Client: The target is a bacterial plasmid stabilization protein: MKVIFTEEARQDLFAIGDYIAGDNPRRALTFVNELQAHCVSIGDFPESSPLLSRHEETKIRRAVHGSYAIFYVGGLEAVIILRVLNSSMNYERFLFEE

The starting minibinder is: NLEEEFRELLGGGNGKAFLQAVKEVVEEENKNEPLSEEEIIELIVEIFKENFGEVYTEEELREAAKIAFEILQ

A model of the two together, with the target as the first chain:
């Protein structure tokens, strides 16, 4: 299944790469590659990750990648990556606020 | 819109250290064998494709690479 990134998700990936590059430039490049590959792999098994607890009606699912969480929905033709956030963040603020 | 997104991400926002990492790779290659402007842009395209090739189209990444080159001047 095709995987599509929202503008916010693309910004999230850049921010993660930027954060890591401040300490380890080589690792930033490899980590972002690994993270995008994980996002793309979700297209193979879009229902494999659990729905967000207490927000099941949104159909948003969360996959774990190290200390990061990938938030996505499955559509008819594509998986849409909504956000990629550090697990320490209050994801409700980033998912449900404008 | 996309140009504005890349300028914000690379020059003003959450991409400064990432772009510095790209610069270090370019400088290492340029030290080993001097690169033309066109070759530097293509190297940046390859770096961006490796990291974001599943996120953006190649056309989008070429635009990002030109912006990155401009910023790094």
């Amino acid at each position: 299944m095709k995987v599509i990134f929202t503008e916010e998700a693309r910004q999230d990936l850049f921010a993660i790469g930027d954060y890591i590059a401040g300490d380890n430039p080589r690792r930033a490049l490899t980590f972002v590659n690994e993270l995008q590959a994980h996002c793309v792999s979700i297209g193979d098994f879009p229902e494999s990750s659990p729905l967000l607890s207490r927000h099941e009606e949104t159909k948003i699912r969360r996959a774990v990648h190290g200390s990061y969480a990938i938030f996505y929905v499955g559509g008819l033709e594509a998986v849409i990556i909504l956000r990629v956030l550090n697990s320490s963040m209050n994801y409700e603020r980033f998912l449900f606020e404008e | 819109n996309l140009e504005e997104e890349f300028r914000e991400l690379l020059g003003g926002g959450n991409g400064k250290a990432f772009l510095q990492a790209v610069k270090e790779v370019v400088e290492e290659e340029n030290k080993n064998e001097p690169l033309s402007e066109e070759e530097i842009i293509e190297l940046i395209v390859e770096i961006f494709k490796e990291n974001f090739g599943e996120v953006y189209t190649e056309e989008e990444l070429r635009e990002a690479a030109k912006i990155a080159f401009e910023i790094l001047q």

Consultant: Every structure and outcome here is a computed prediction, with nothing measured experimentally.

Client: Round one tries F18→N/K49→Y on the binder. What happens?

Consultant: Binder F18 lies against target G17, D18 and L29, while K49 has no steady partner. The variant is a poorer predicted binder, with no reliable placement. Putting a polar group on that largely nonpolar patch may be the cause.

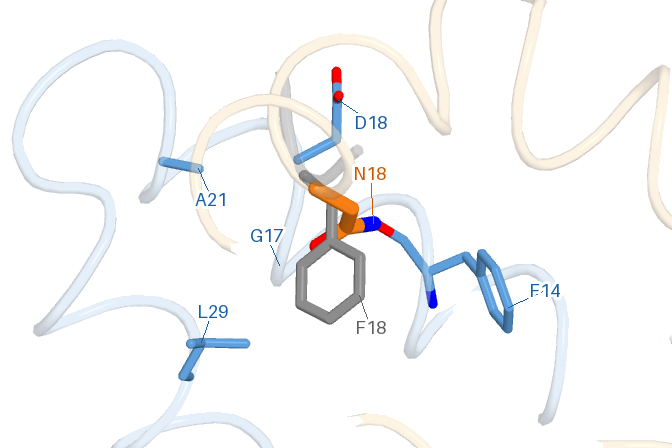
F18→N near target G17, D18 and L29, with the old side chain gray, the new orange and target residues blue. In every panel, a dashed line is a polar contact in that particular model; the description keeps to bonds found in a majority of the models.

Client: What about A17→G, in helix 2?

Consultant: The alanine touches target D18 and A21, and its backbone hydrogen-bonds to D18. The modelled interaction gets stronger, making this the parent. Glycine keeps only the hydrogen bond; perhaps losing the methyl eases a tight fit.

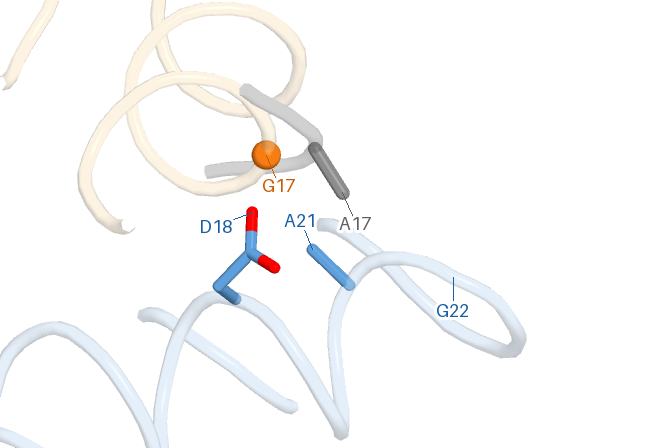
A17→G beside target D18 and A21.

Client: And N14→Y/N51→H/F52→I?

Consultant: Loop residue N14 touches target A15. In helix 3, N51 meets target L29, V32, N33 and Q36, and F52 covers target L13, F14 and V32. It is a large predicted loss. Tyrosine makes broad new contacts, but both helix 3 positions lose their hold on target V32, which may matter more.

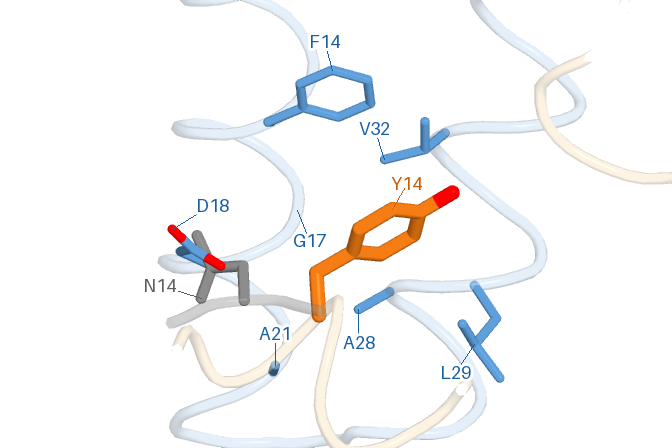
N14→Y near target F14, D18 and L29, with the old binder overlaid on the new pose.

Client: How does E24→L/N51→Y fare?

Consultant: Binder E24 rests on target P25, and N51 sits against the target's L29–Q36 stretch. This is expected to be a much weaker binder, and its position is uncertain. A ring may be too bulky at binder position 51.

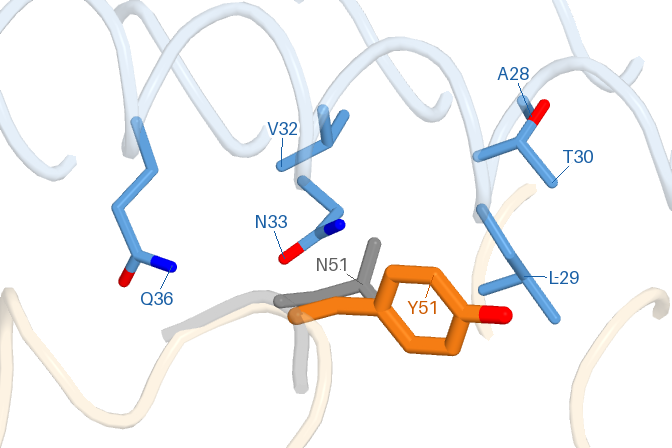
N51→Y near target L29, V32, N33 and Q36.

Client: Next is L10→F/N51→T/F52→L.

Consultant: Loop residue L10 has no regular contact, while N51 and F52 share target V32. The result is a predicted gain and the new parent. Binder F10 grazes target F14, which L52 and now F18 also touch. T51 retains target L29 and the backbone bond to Q36. Nonpolar groups gathering around the target's ring may help, though no swap is isolated.

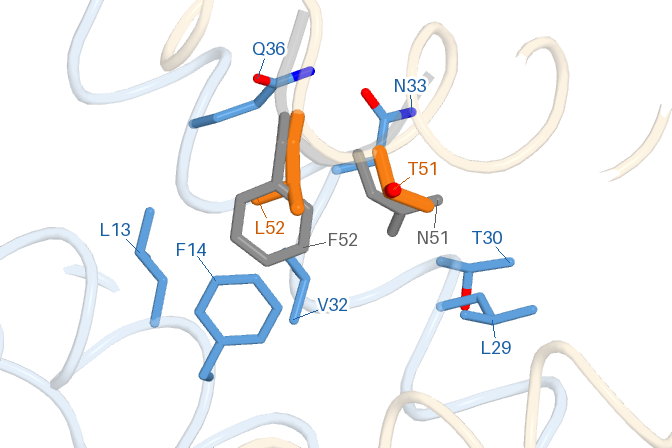
N51→T/F52→L near target F14, L29, V32 and Q36.

Client: What does E5→D/T51→F do?

Consultant: E5, in helix 1, is near the like-charged target E7; T51 contacts target L29 and Q36. The modelled interaction gets far weaker, with no dependable pose. As with histidine and tyrosine, crowding at position 51 is plausible.

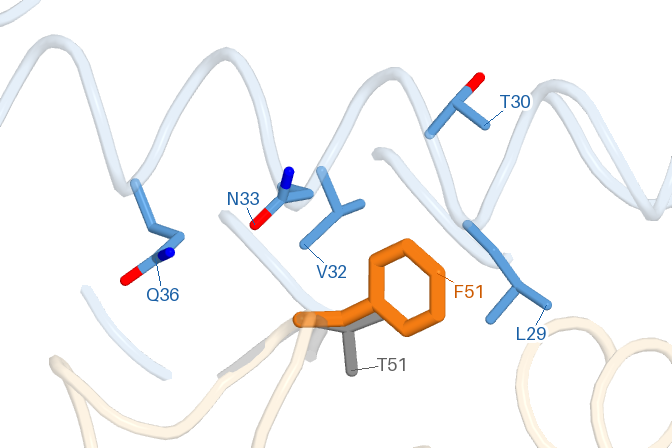
T51→F near target L29, V32 and Q36.

Client: And F18→M/V22→S/E50→L?

Consultant: Binder F18 now lies on target F14, L29 and V32. V22 brushes target L29, and E50's backbone bonds to target Q36. Together the swaps are predicted to weaken binding sharply. Methionine keeps target F14 and L29, serine still brushes L29, and leucine trades the Q36 bond for contact with L29 and N33. That lost bond could contribute.

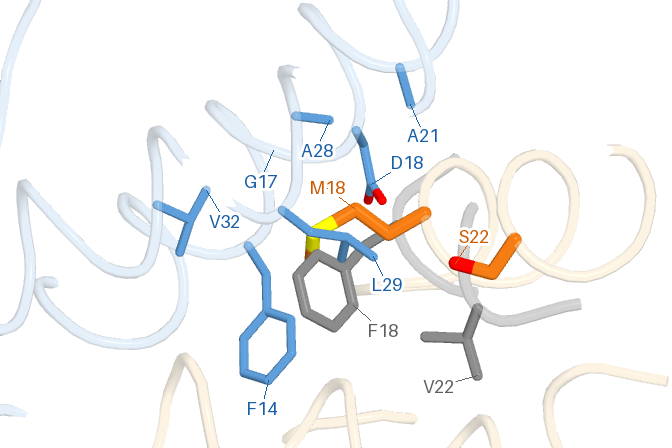
F18→M/V22→S near target F14, D18 and L29.

Client: What about F18→M/E50→L/L52→V?

Consultant: The first two start from those same contacts, and L52 leans on target F14. This is a far poorer predicted binder that finds no convincing placement. It shares two swaps with the previous round, so I cannot separate their effects.

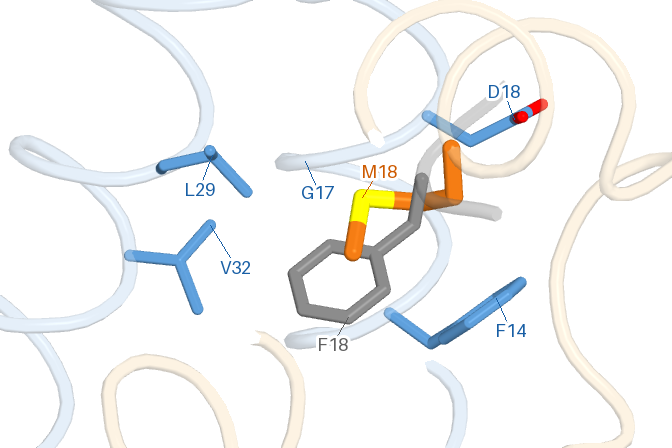
F18→M near target F14, L29 and V32.

Client: Then L2→K/L9→R, in helix 1?

Consultant: L2 makes no lasting contact, and L9 touches target F14. The modelled interaction gets weaker. Neither new residue engages the target, so giving up a nonpolar contact with its ring is a likely cost.

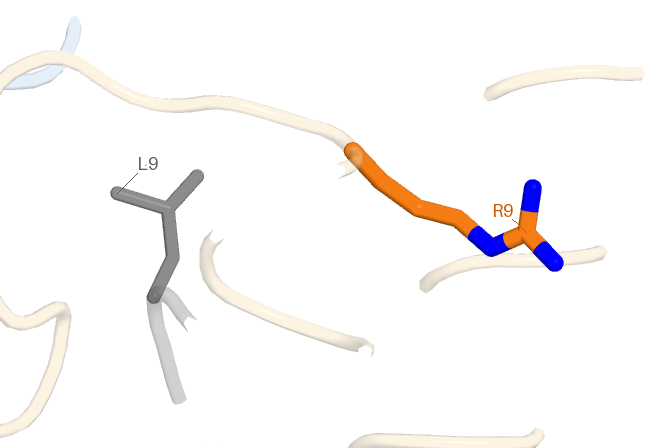
L9→R, with the old binder overlaid on the new pose and no target residue near enough to draw.

Client: How about L9→Q/L52→Y?

Consultant: Both leucines contact target F14. The pair gives a predicted loss. Tyrosine reaches target L13, F14 and V32 and hydrogen-bonds to L13's backbone, but glutamine loses contact. As with arginine, a polar residue at position 9 may suit this parent poorly.

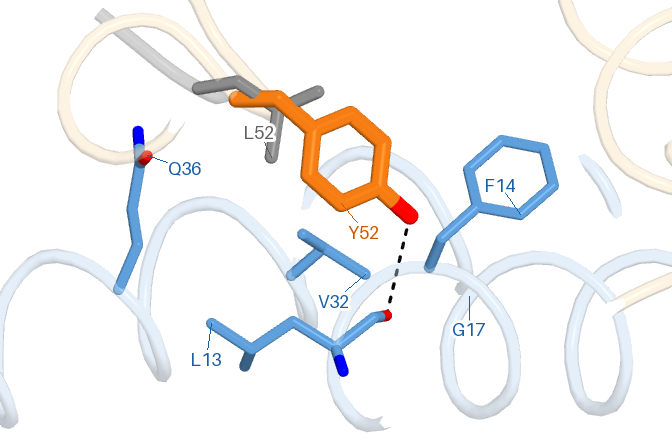
L52→Y near target L13, F14 and V32.

Client: And L2→H/E54→N?

Consultant: L2 has no steady partner. E54, in helix 3, lies along target Q36 and V40, bonding to Q36 through its backbone. Expect a much weaker binder. Asparagine keeps both neighbors and a hydrogen bond, and histidine stays unengaged. Binder L9 leaves target F14, but the contacts hardly explain so large a drop.

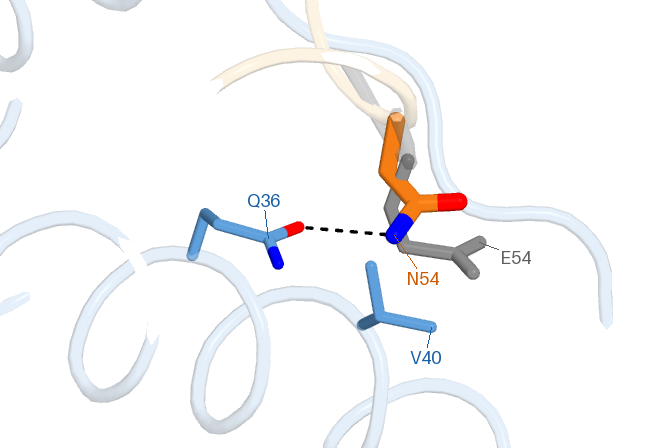
E54→N beside target Q36 and V40.

Client: What comes of T51→A/I67→L?

Consultant: T51 contacts target L29 and Q36; I67, in helix 4, has no stable target contact. A large predicted loss follows. Alanine preserves the backbone bond to Q36 but no longer reaches L29, suggesting it is too small. I67→L might also disturb the binder's own packing.

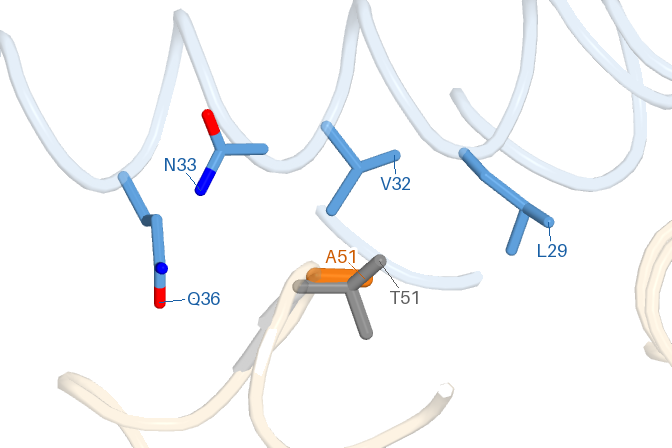
T51→A near target L29, V32 and Q36.

Client: Now G11→P/F18→M?

Consultant: Loop residue G11 has no partner, and F18 rests on target F14, L29 and V32. This is a better predicted binder and becomes the parent. Proline touches target Q11, while methionine spans target F14, G17, D18 and L29. Backbones at binder positions 14, 15 and 18 gain bonds to D18, and binder F6 takes over from L9 on target F14. Proline may shape the loop favorably. Methionine also appears in two losses, so its effect seems to depend on the accompanying swaps.

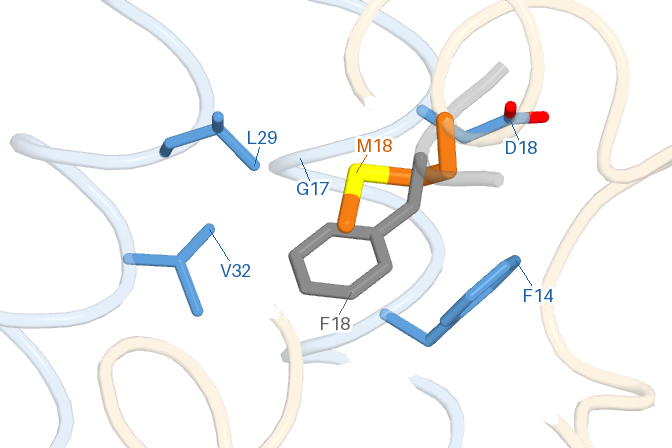
F18→M near target F14, G17, D18 and L29.

Client: What about E24→V/E50→K?

Consultant: Binder E24 touches target P25, and E50's backbone bonds to target Q36. These swaps are predicted to strengthen binding, and both carry forward. The contacts at both positions persist, so they explain little. Valine may suit the nonpolar proline better, and shedding negative charge may help against this acidic target.

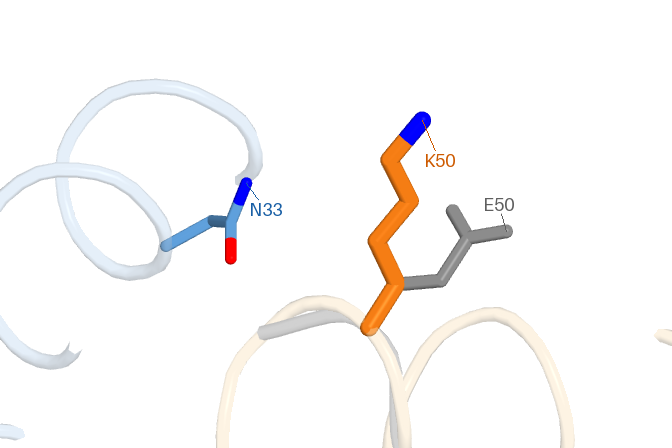
E50→K near target N33.

Client: And L9→V/E28→D?

Consultant: In this parent neither residue has a steady target contact. The modelled interaction gets stronger, so both stay. Valine remains unengaged, but the aspartate, in helix 2, forms a salt bridge with target R26. The shorter side chain probably positions the charge better.

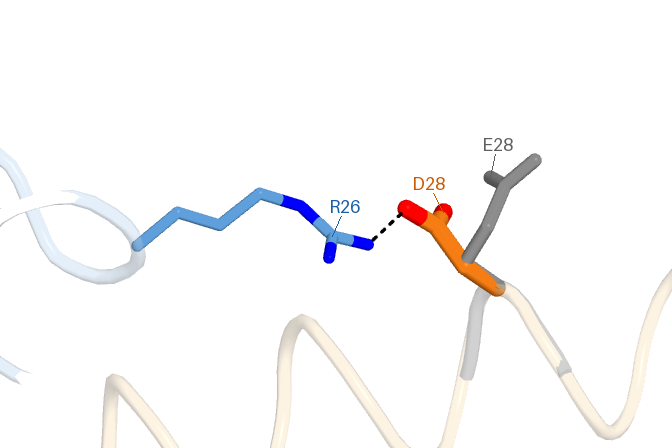
E28→D beside target R26.

Client: How does F10→W/Y56→E do?

Consultant: Binder F10 touches target F14. Loop residue Y56 lies against target R10 and hydrogen-bonds to its backbone. The variant is a much poorer predicted binder. Tryptophan keeps target F14, and glutamate touches it and pairs with R10. However, binder E60 loses its own salt bridge to R10, and F6 and M18 leave F14. The new charge may merely replace an existing pair while sacrificing the tyrosine's fit.

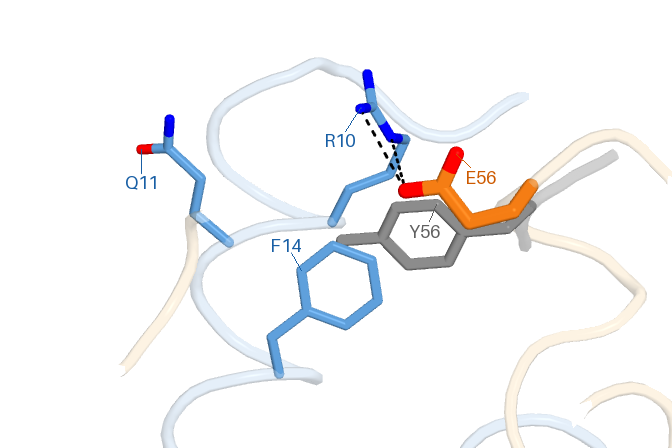
Y56→E near target R10, Q11 and F14.

Client: And G15→Y/I47→N?

Consultant: The backbone of loop residue G15 bonds to target D18, while I47, in helix 3, rests on target L29. Binding is predicted to weaken greatly. Tyrosine keeps the bond and reaches target F14, but binder F6 loses that ring. Asparagine only skims L29, and binder M18 loses it too. Weakened nonpolar packing is the likely reason.

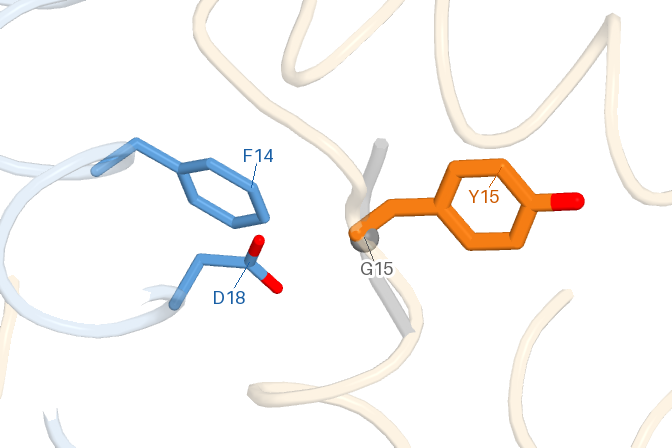
G15→Y near target F14 and D18.

Client: Which design comes out best overall?

Consultant: The parent formed by L9→V/E28→D, expected to be a far stronger binder than the start, with a confidently modelled interface: NLEEEFREVFPGGNGKGMLQAVKVVVEDENKNEPLSEEEIIELIVEIFKKTLGEVYTEEELREAAKIAFEILQ

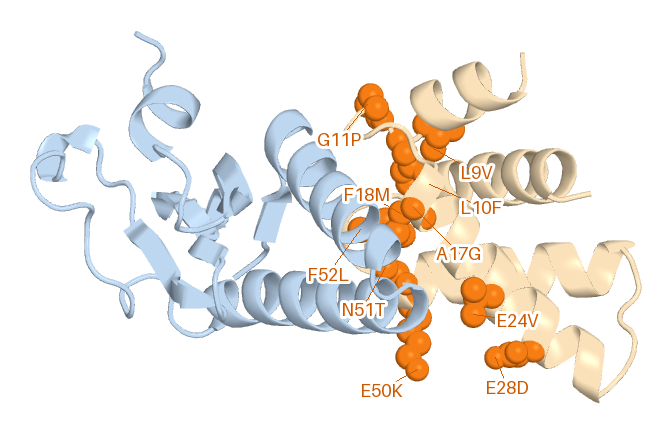
The final complex, target pale blue and binder pale orange, with side chains that differ from the start as orange spheres.

Client: So what does this target want?

Consultant: The predictions favor nonpolar cover for target F14, L29 and V32, supplied by binder F6, F10, M18, A21, I47, T51 and L52. Binder V55 adds contact with target F5 and L13, and V24 with P25.

They also favor backbone hydrogen bonds: binder residues 14–18 around target D18, with glycine at 17, and binder 50, 51, 53 and 54 around target Q36. At the edges, acidic binder D28 and E60 pair with target R26 and R10, and binder Y56 lies against R10.

Binder position 51 seems to need a compact side chain such as threonine, since rings and alanine appear only in large predicted losses. Also disfavored are polar residues at binder 9, 18 and 47, leucine at 50 and glutamate at 56. Those swaps all come with others, so each warning is an inference.